The starting design is an antibody Fv against a heme-binding protein from Rhizobium. Its heavy-chain loops sit across a strand, a neighbouring loop and the end of the target's last helix, while the light chain meets the start of that helix and another nearby.

Target: MSKTSIVREAFAISLETATRLVSAAIASEERQSIPMSVVVVDAAGQLVHASRMDGATLLSYEVAQRKAWTAAMTGFDTDGVRHFIESDAGSLRSMPHLPGFSVVSGGLPIIVDKRCVGAIGVSGGPAPIDLAVAKVALESL

Starting Fv: VH: EVKLLESGGGLVKPGGSLKLSCTASGITISNIDMSWVRQIPEKRLEWVASINRYGNTNYPDSVAGRFTISRDNVRNILYLQMSSLRSEDTALYYCARGFAFSYWGQGTLVTVSS VL: DIVMTQAAFSNPVTLGTSASISCRSTKSLSEGDDEYALYWYLQKPGQSPQLLIYQLLLRASGVPNRFSSSGSGTDFTLRISRVEAEDVGVYYCAQSVQGRWTFGGGTKLEIK

Nothing here has been assayed; all structures and binding effects are model predictions. Numbering is sequential along each chain, not an antibody scheme.

Initially, heavy-chain R53 and Y54 grip target D77 and P109, heavy-chain I32, R97 and F99 gather around target E139, and light-chain E35 and Y54 touch target P128 and A132, respectively. Each round is compared with the parent sequence, meaning the best design so far.

Round 1 is heavy-chain R53L+R97K, and its predicted binding outlook is strongly negative. In the parent, R53 forms a salt bridge with target D77 and hydrogen-bonds to the backbone of target P109, while R97 bonds to the backbone of target E139. The variant has no reliable pose. Leucine cannot make those polar contacts and lysine offers fewer hydrogen-bond donors, so either could contribute.

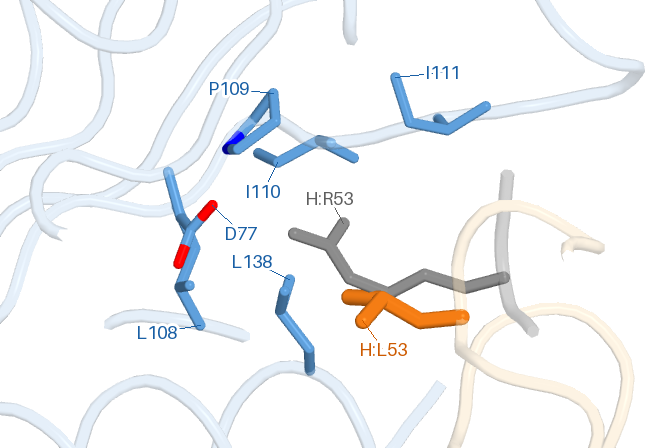
Heavy-chain R53L near target D77 and P109, with the old side chain gray, the new one orange and target residues blue. The close-ups each come from a single predicted structure, whose polar contacts are dashed; the discussion ignores those that don't recur across predictions.

Round 2 assesses light-chain Y36W+R59F, whose predicted binding is stronger than the parent's. Neither old residue has a steady contact, but W36 now lies against target P126, P128 and I129, and F59 against target R31. A broad indole suits such a nonpolar patch, and a phenyl ring can rest along an arginine. The pose also shifts, so the credit is hard to divide. Both mutations carry forward.

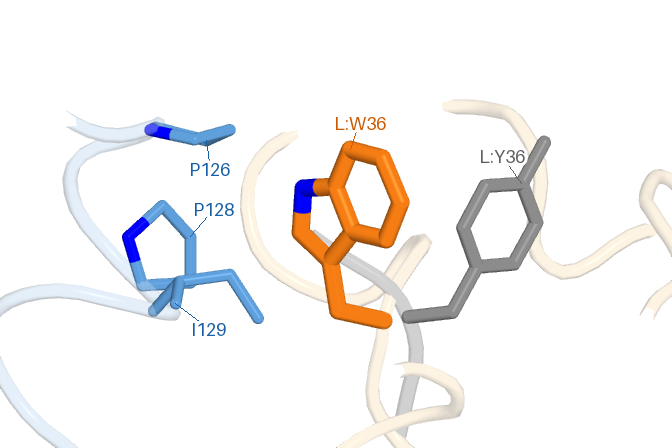
Light-chain Y36W beside target P126, P128 and I129, with the old binder laid onto the new pose.

Under round 3's heavy-chain Y54V+G98R and light-chain L57V, modelled affinity falls sharply. Heavy-chain V54 loses tyrosine's packing and hydrogen bonds with target D77, and light-chain V57 lacks the backbone bond to target Q32. Heavy-chain R98 only grazes target E139, as glycine does, so it seems to offer little compensation.

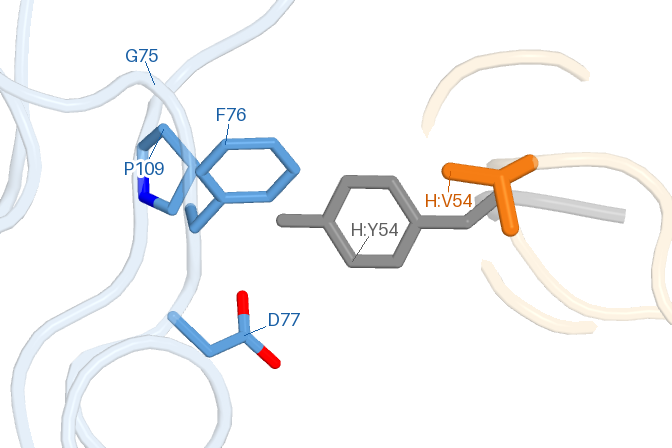
Heavy-chain Y54V near target F76, D77 and P109.

Round 4, light-chain L57A+F59Q, is predicted to destabilize the complex greatly. The parent uses these positions for a backbone bond to target Q32 and packing on target R31. Stripping hydrophobic bulk may loosen this loop, though the variant cannot be placed well enough to tell.

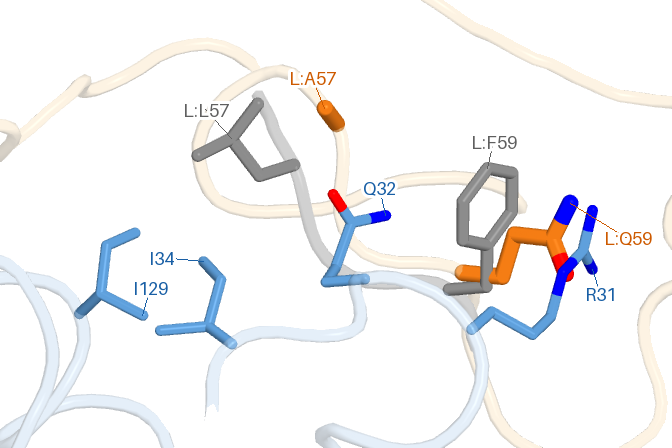
Light-chain L57A+F59Q near target R31 and Q32, laid onto the parent's pose.

Round 5 combines heavy-chain R53Y with light-chain W36F+F59R, and the computed outlook is very poor. No dependable pose emerges. Tyrosine lacks the charge that pairs with target D77, phenylalanine offers less surface to the patch around target P128, and arginine could repel target R31.

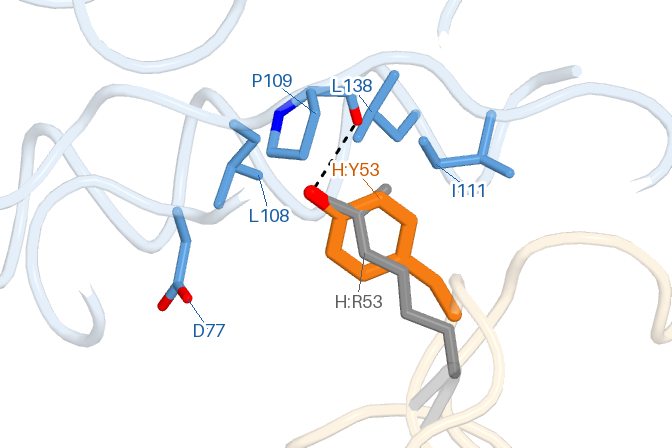
Heavy-chain R53Y beside target D77, P109 and I111.

In round 6, the variant with heavy-chain G98L+S102D and light-chain L57I is expected to bind far more weakly than the parent. There, heavy-chain S102 hydrogen-bonds to target E139, with G98 close by, and light-chain L57 bonds to target Q32. Repulsion from aspartate and crowding from leucine near E139 are plausible, but the new pose is uncertain.

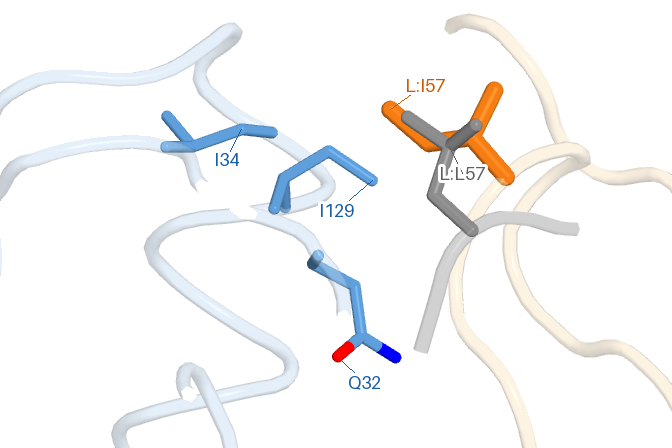
Light-chain L57I near target Q32, I34 and I129.

With heavy-chain I27V and light-chain L57F+L58M in round 7, predicted affinity rises. Light-chain M58 keeps leucine's contact with target I129 and adds target Q32, perhaps through its longer, flexible reach, while F57 retains the backbone bond to Q32. Heavy-chain V27 only brushes the target, but its neighbour T28 gains a hydrogen bond to the backbone of target L141. All three mutations join the parent sequence.

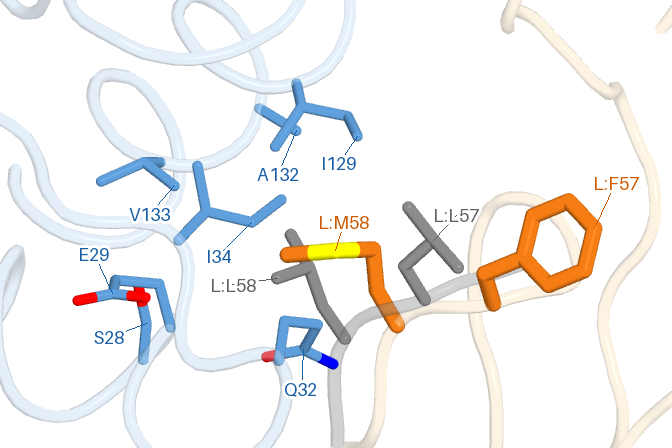
Light-chain L57F+L58M among target E29, Q32 and I129.

Round 8 brings heavy-chain R97W+G98P and light-chain Y54W, and the modelled outcome is a much less stable complex. In the parent, heavy-chain R97 makes a salt bridge with target E139 and light-chain Y54 rests on target V136. With no trustworthy new pose, the lost charge, two bulky indoles and a restrictive proline all remain suspects.

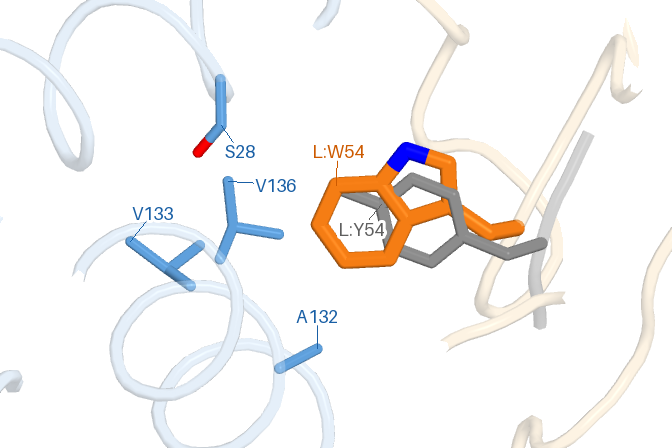
Light-chain Y54W beside target A132, V133 and V136.

For round 9, heavy-chain I32L with light-chain E31D, the predicted outlook is positive. Heavy-chain L32 touches target E139 but no longer L138, and light-chain position 31 has no steady contact before or after. Elsewhere, heavy-chain Y54 regains packing on target P109 and I111, while hydrogen bonds to target I111 and L141 disappear. This trade does not clearly explain the gain. Both mutations are kept.

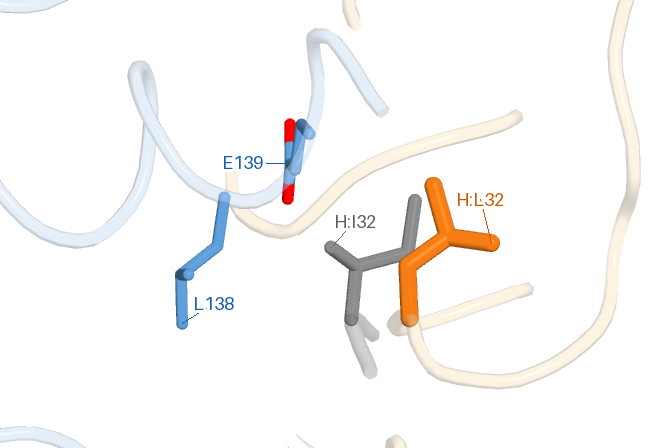
Heavy-chain I32L next to target L138 and E139.

Round 10's variant, heavy-chain F99Y with light-chain D33G+Y54E, has weaker computed binding than the parent. Heavy-chain Y99 keeps its backbone bond to target E139, but its packing shrinks from target A132, K135, V136 and E139 to K135 alone. Light-chain G33 gives up a salt bridge to target R82 and a hydrogen bond to H83, and light-chain E54 scarcely reaches target A132 and V136. That nonpolar helix face probably suits less polar partners.

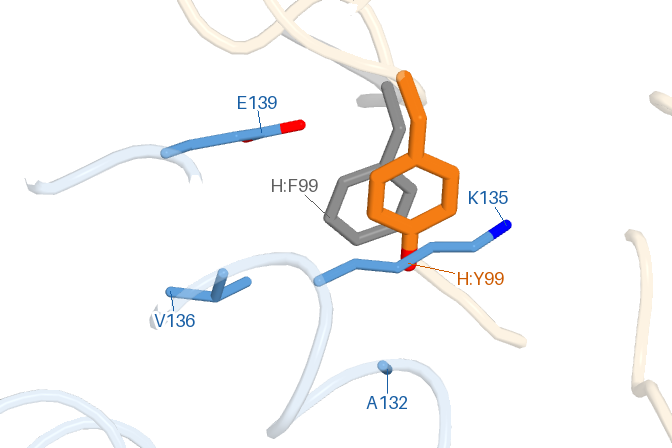
Heavy-chain F99Y against target A132, K135, V136 and E139.

Under heavy-chain R53V and light-chain W36N in round 11, predicted affinity drops. V53 touches target I111 instead of bonding to D77 and P109, and N36 only skims target P128. Both side chains appear too short to replace what is lost.

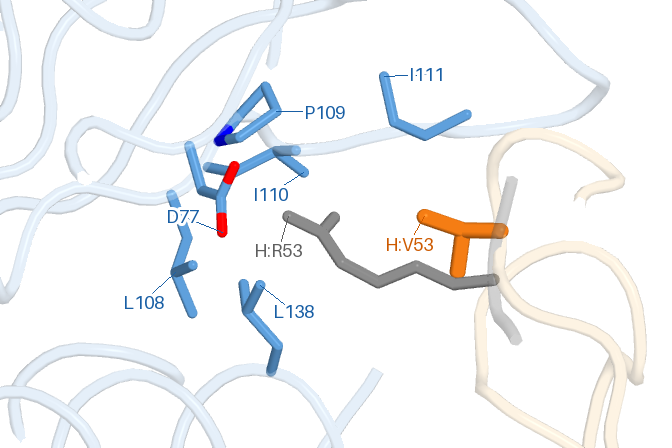
Heavy-chain R53V near target D77, P109 and I111.

Round 12 pairs heavy-chain Y54N with light-chain F59K and is expected to destabilize the complex severely. It removes the rings that cover target D77, P109 and I111 on one side and target R31 on the other. No pose is convincing, but lost packing and a positive charge near R31 could account for the result.

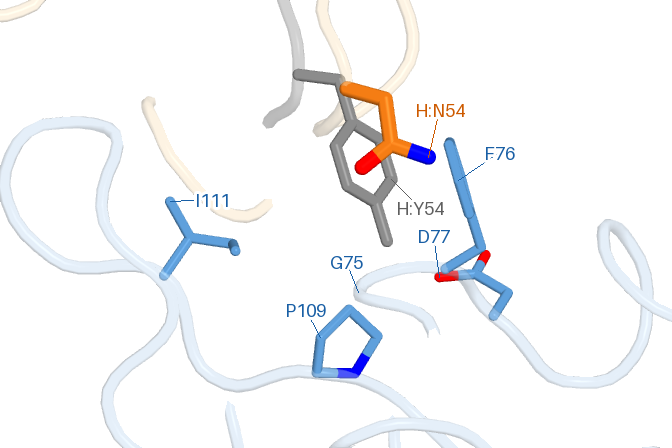
Heavy-chain Y54N beside target D77, P109 and I111.

Round 13 is heavy-chain G98S with light-chain Y54F+M58D, and its modelled outlook is strongly negative. The parent's light-chain M58 lies against target E29 and I129, where aspartate would presumably face both a like charge and a greasy neighbour. The variant's placement is unresolved, so the other two mutations cannot be cleared.

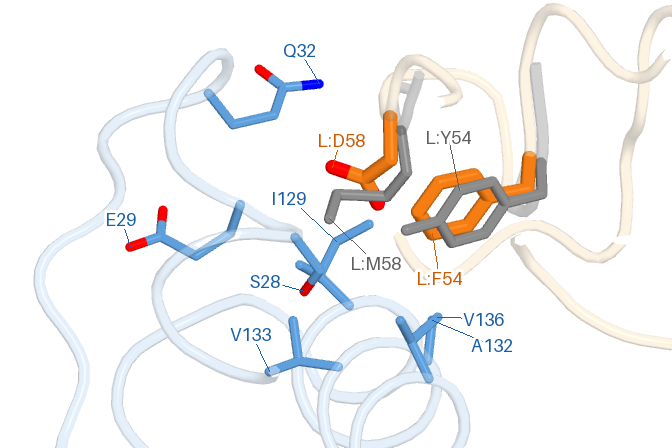
Light-chain Y54F+M58D near target E29, I129 and V136, laid onto the parent's pose.

In round 14, heavy-chain R53Y with light-chain W36Y+F59R gives far weaker predicted binding. This undoes round 2 and removes the charge facing target D77. No reliable pose results, and the packing around target P128 and R31 is probably lost along with the salt bridge.

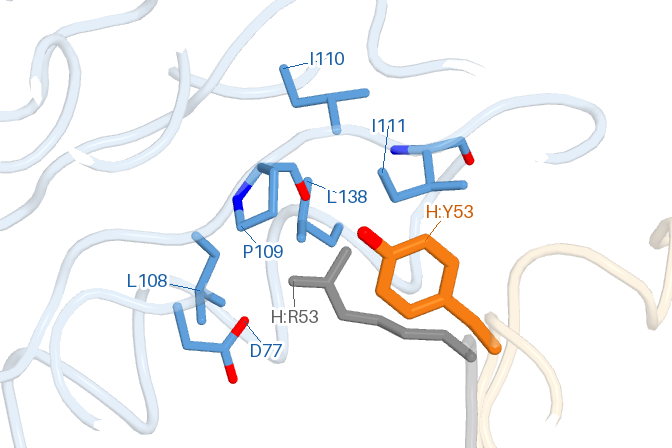
Heavy-chain R53Y near target D77 and P109, laid onto the parent's pose.

With heavy-chain N31L and light-chain Q55L in round 15, computed affinity moves down. L31 contacts target V112 and L141 instead of I111, while L55 keeps target A132 but lets go of P128. The salt bridge from light-chain D33 to target R82 also goes, suggesting that the new hydrophobic contacts do not repay the disturbance.

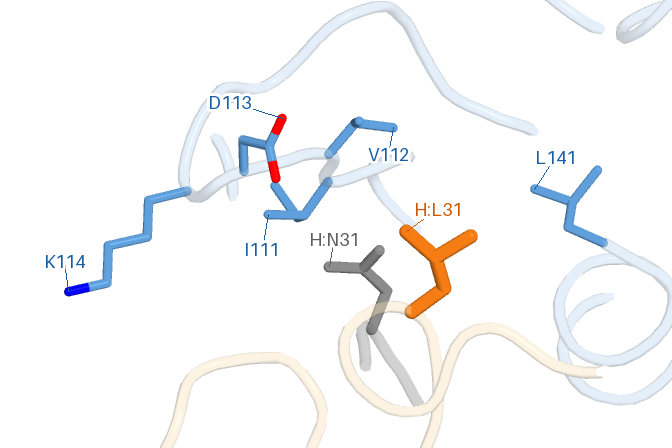
Heavy-chain N31L among target I111, V112 and L141.

Round 16, heavy-chain R53Y+F99Y, is predicted to leave the complex much less stable. Y53 lies on target P109 and I111 but makes neither of arginine's polar contacts, and Y99 stops packing against target V136 and E139. Ring packing seems a poor substitute for the salt bridge, although neither mutation is tested alone.

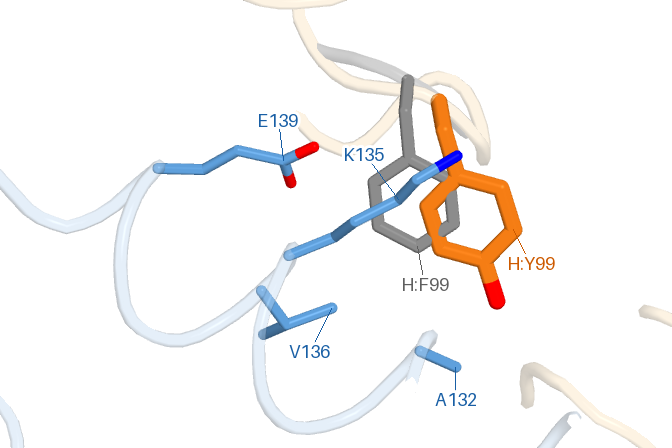
Heavy-chain F99Y beside target A132, K135, V136 and E139.

The best design overall comes from round 9 and is predicted to bind far better than the start, with a confidently modelled interface. It carries heavy-chain I27V+I32L and light-chain E31D+Y36W+L57F+L58M+R59F.

Final Fv: VH: EVKLLESGGGLVKPGGSLKLSCTASGVTISNLDMSWVRQIPEKRLEWVASINRYGNTNYPDSVAGRFTISRDNVRNILYLQMSSLRSEDTALYYCARGFAFSYWGQGTLVTVSS VL: DIVMTQAAFSNPVTLGTSASISCRSTKSLSDGDDEWALYWYLQKPGQSPQLLIYQLFMFASGVPNRFSSSGSGTDFTLRISRVEAEDVGVYYCAQSVQGRWTFGGGTKLEIK

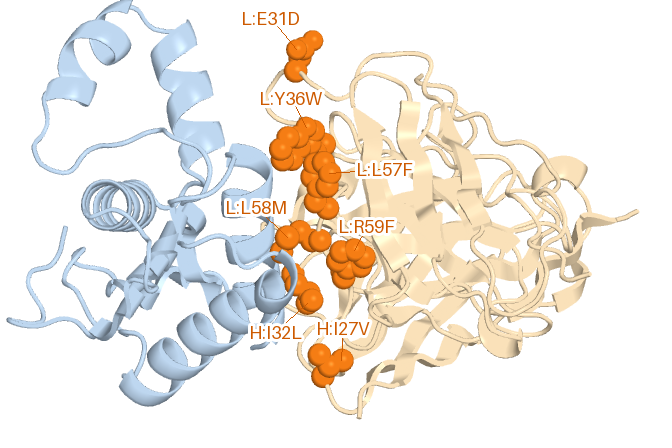
The final complex, with the target pale blue, the binder pale orange and side chains that differ from the start as orange spheres.

Because mutations always come in groups here, preferences at single positions are inferences. On the heavy chain, the predictions favor arginine at 53 for target D77 and the P109 backbone, tyrosine at 54 to bond and pack beside it, and R97 and F99 around target E139 and the adjoining helix face.

On the light chain, they favor a large aromatic at 36 for target P126, P128 and I129, a flexible hydrophobe at 58 for target I129, and phenylalanine at 59 for target R31. Light-chain D33 pairing with target R82, and light-chain Y54 covering target A132 and V136, round out the interface. The predictions argue against replacing heavy-chain R53 or G98, shrinking the contact aromatics, or placing like charges near target E29, R31 or E139.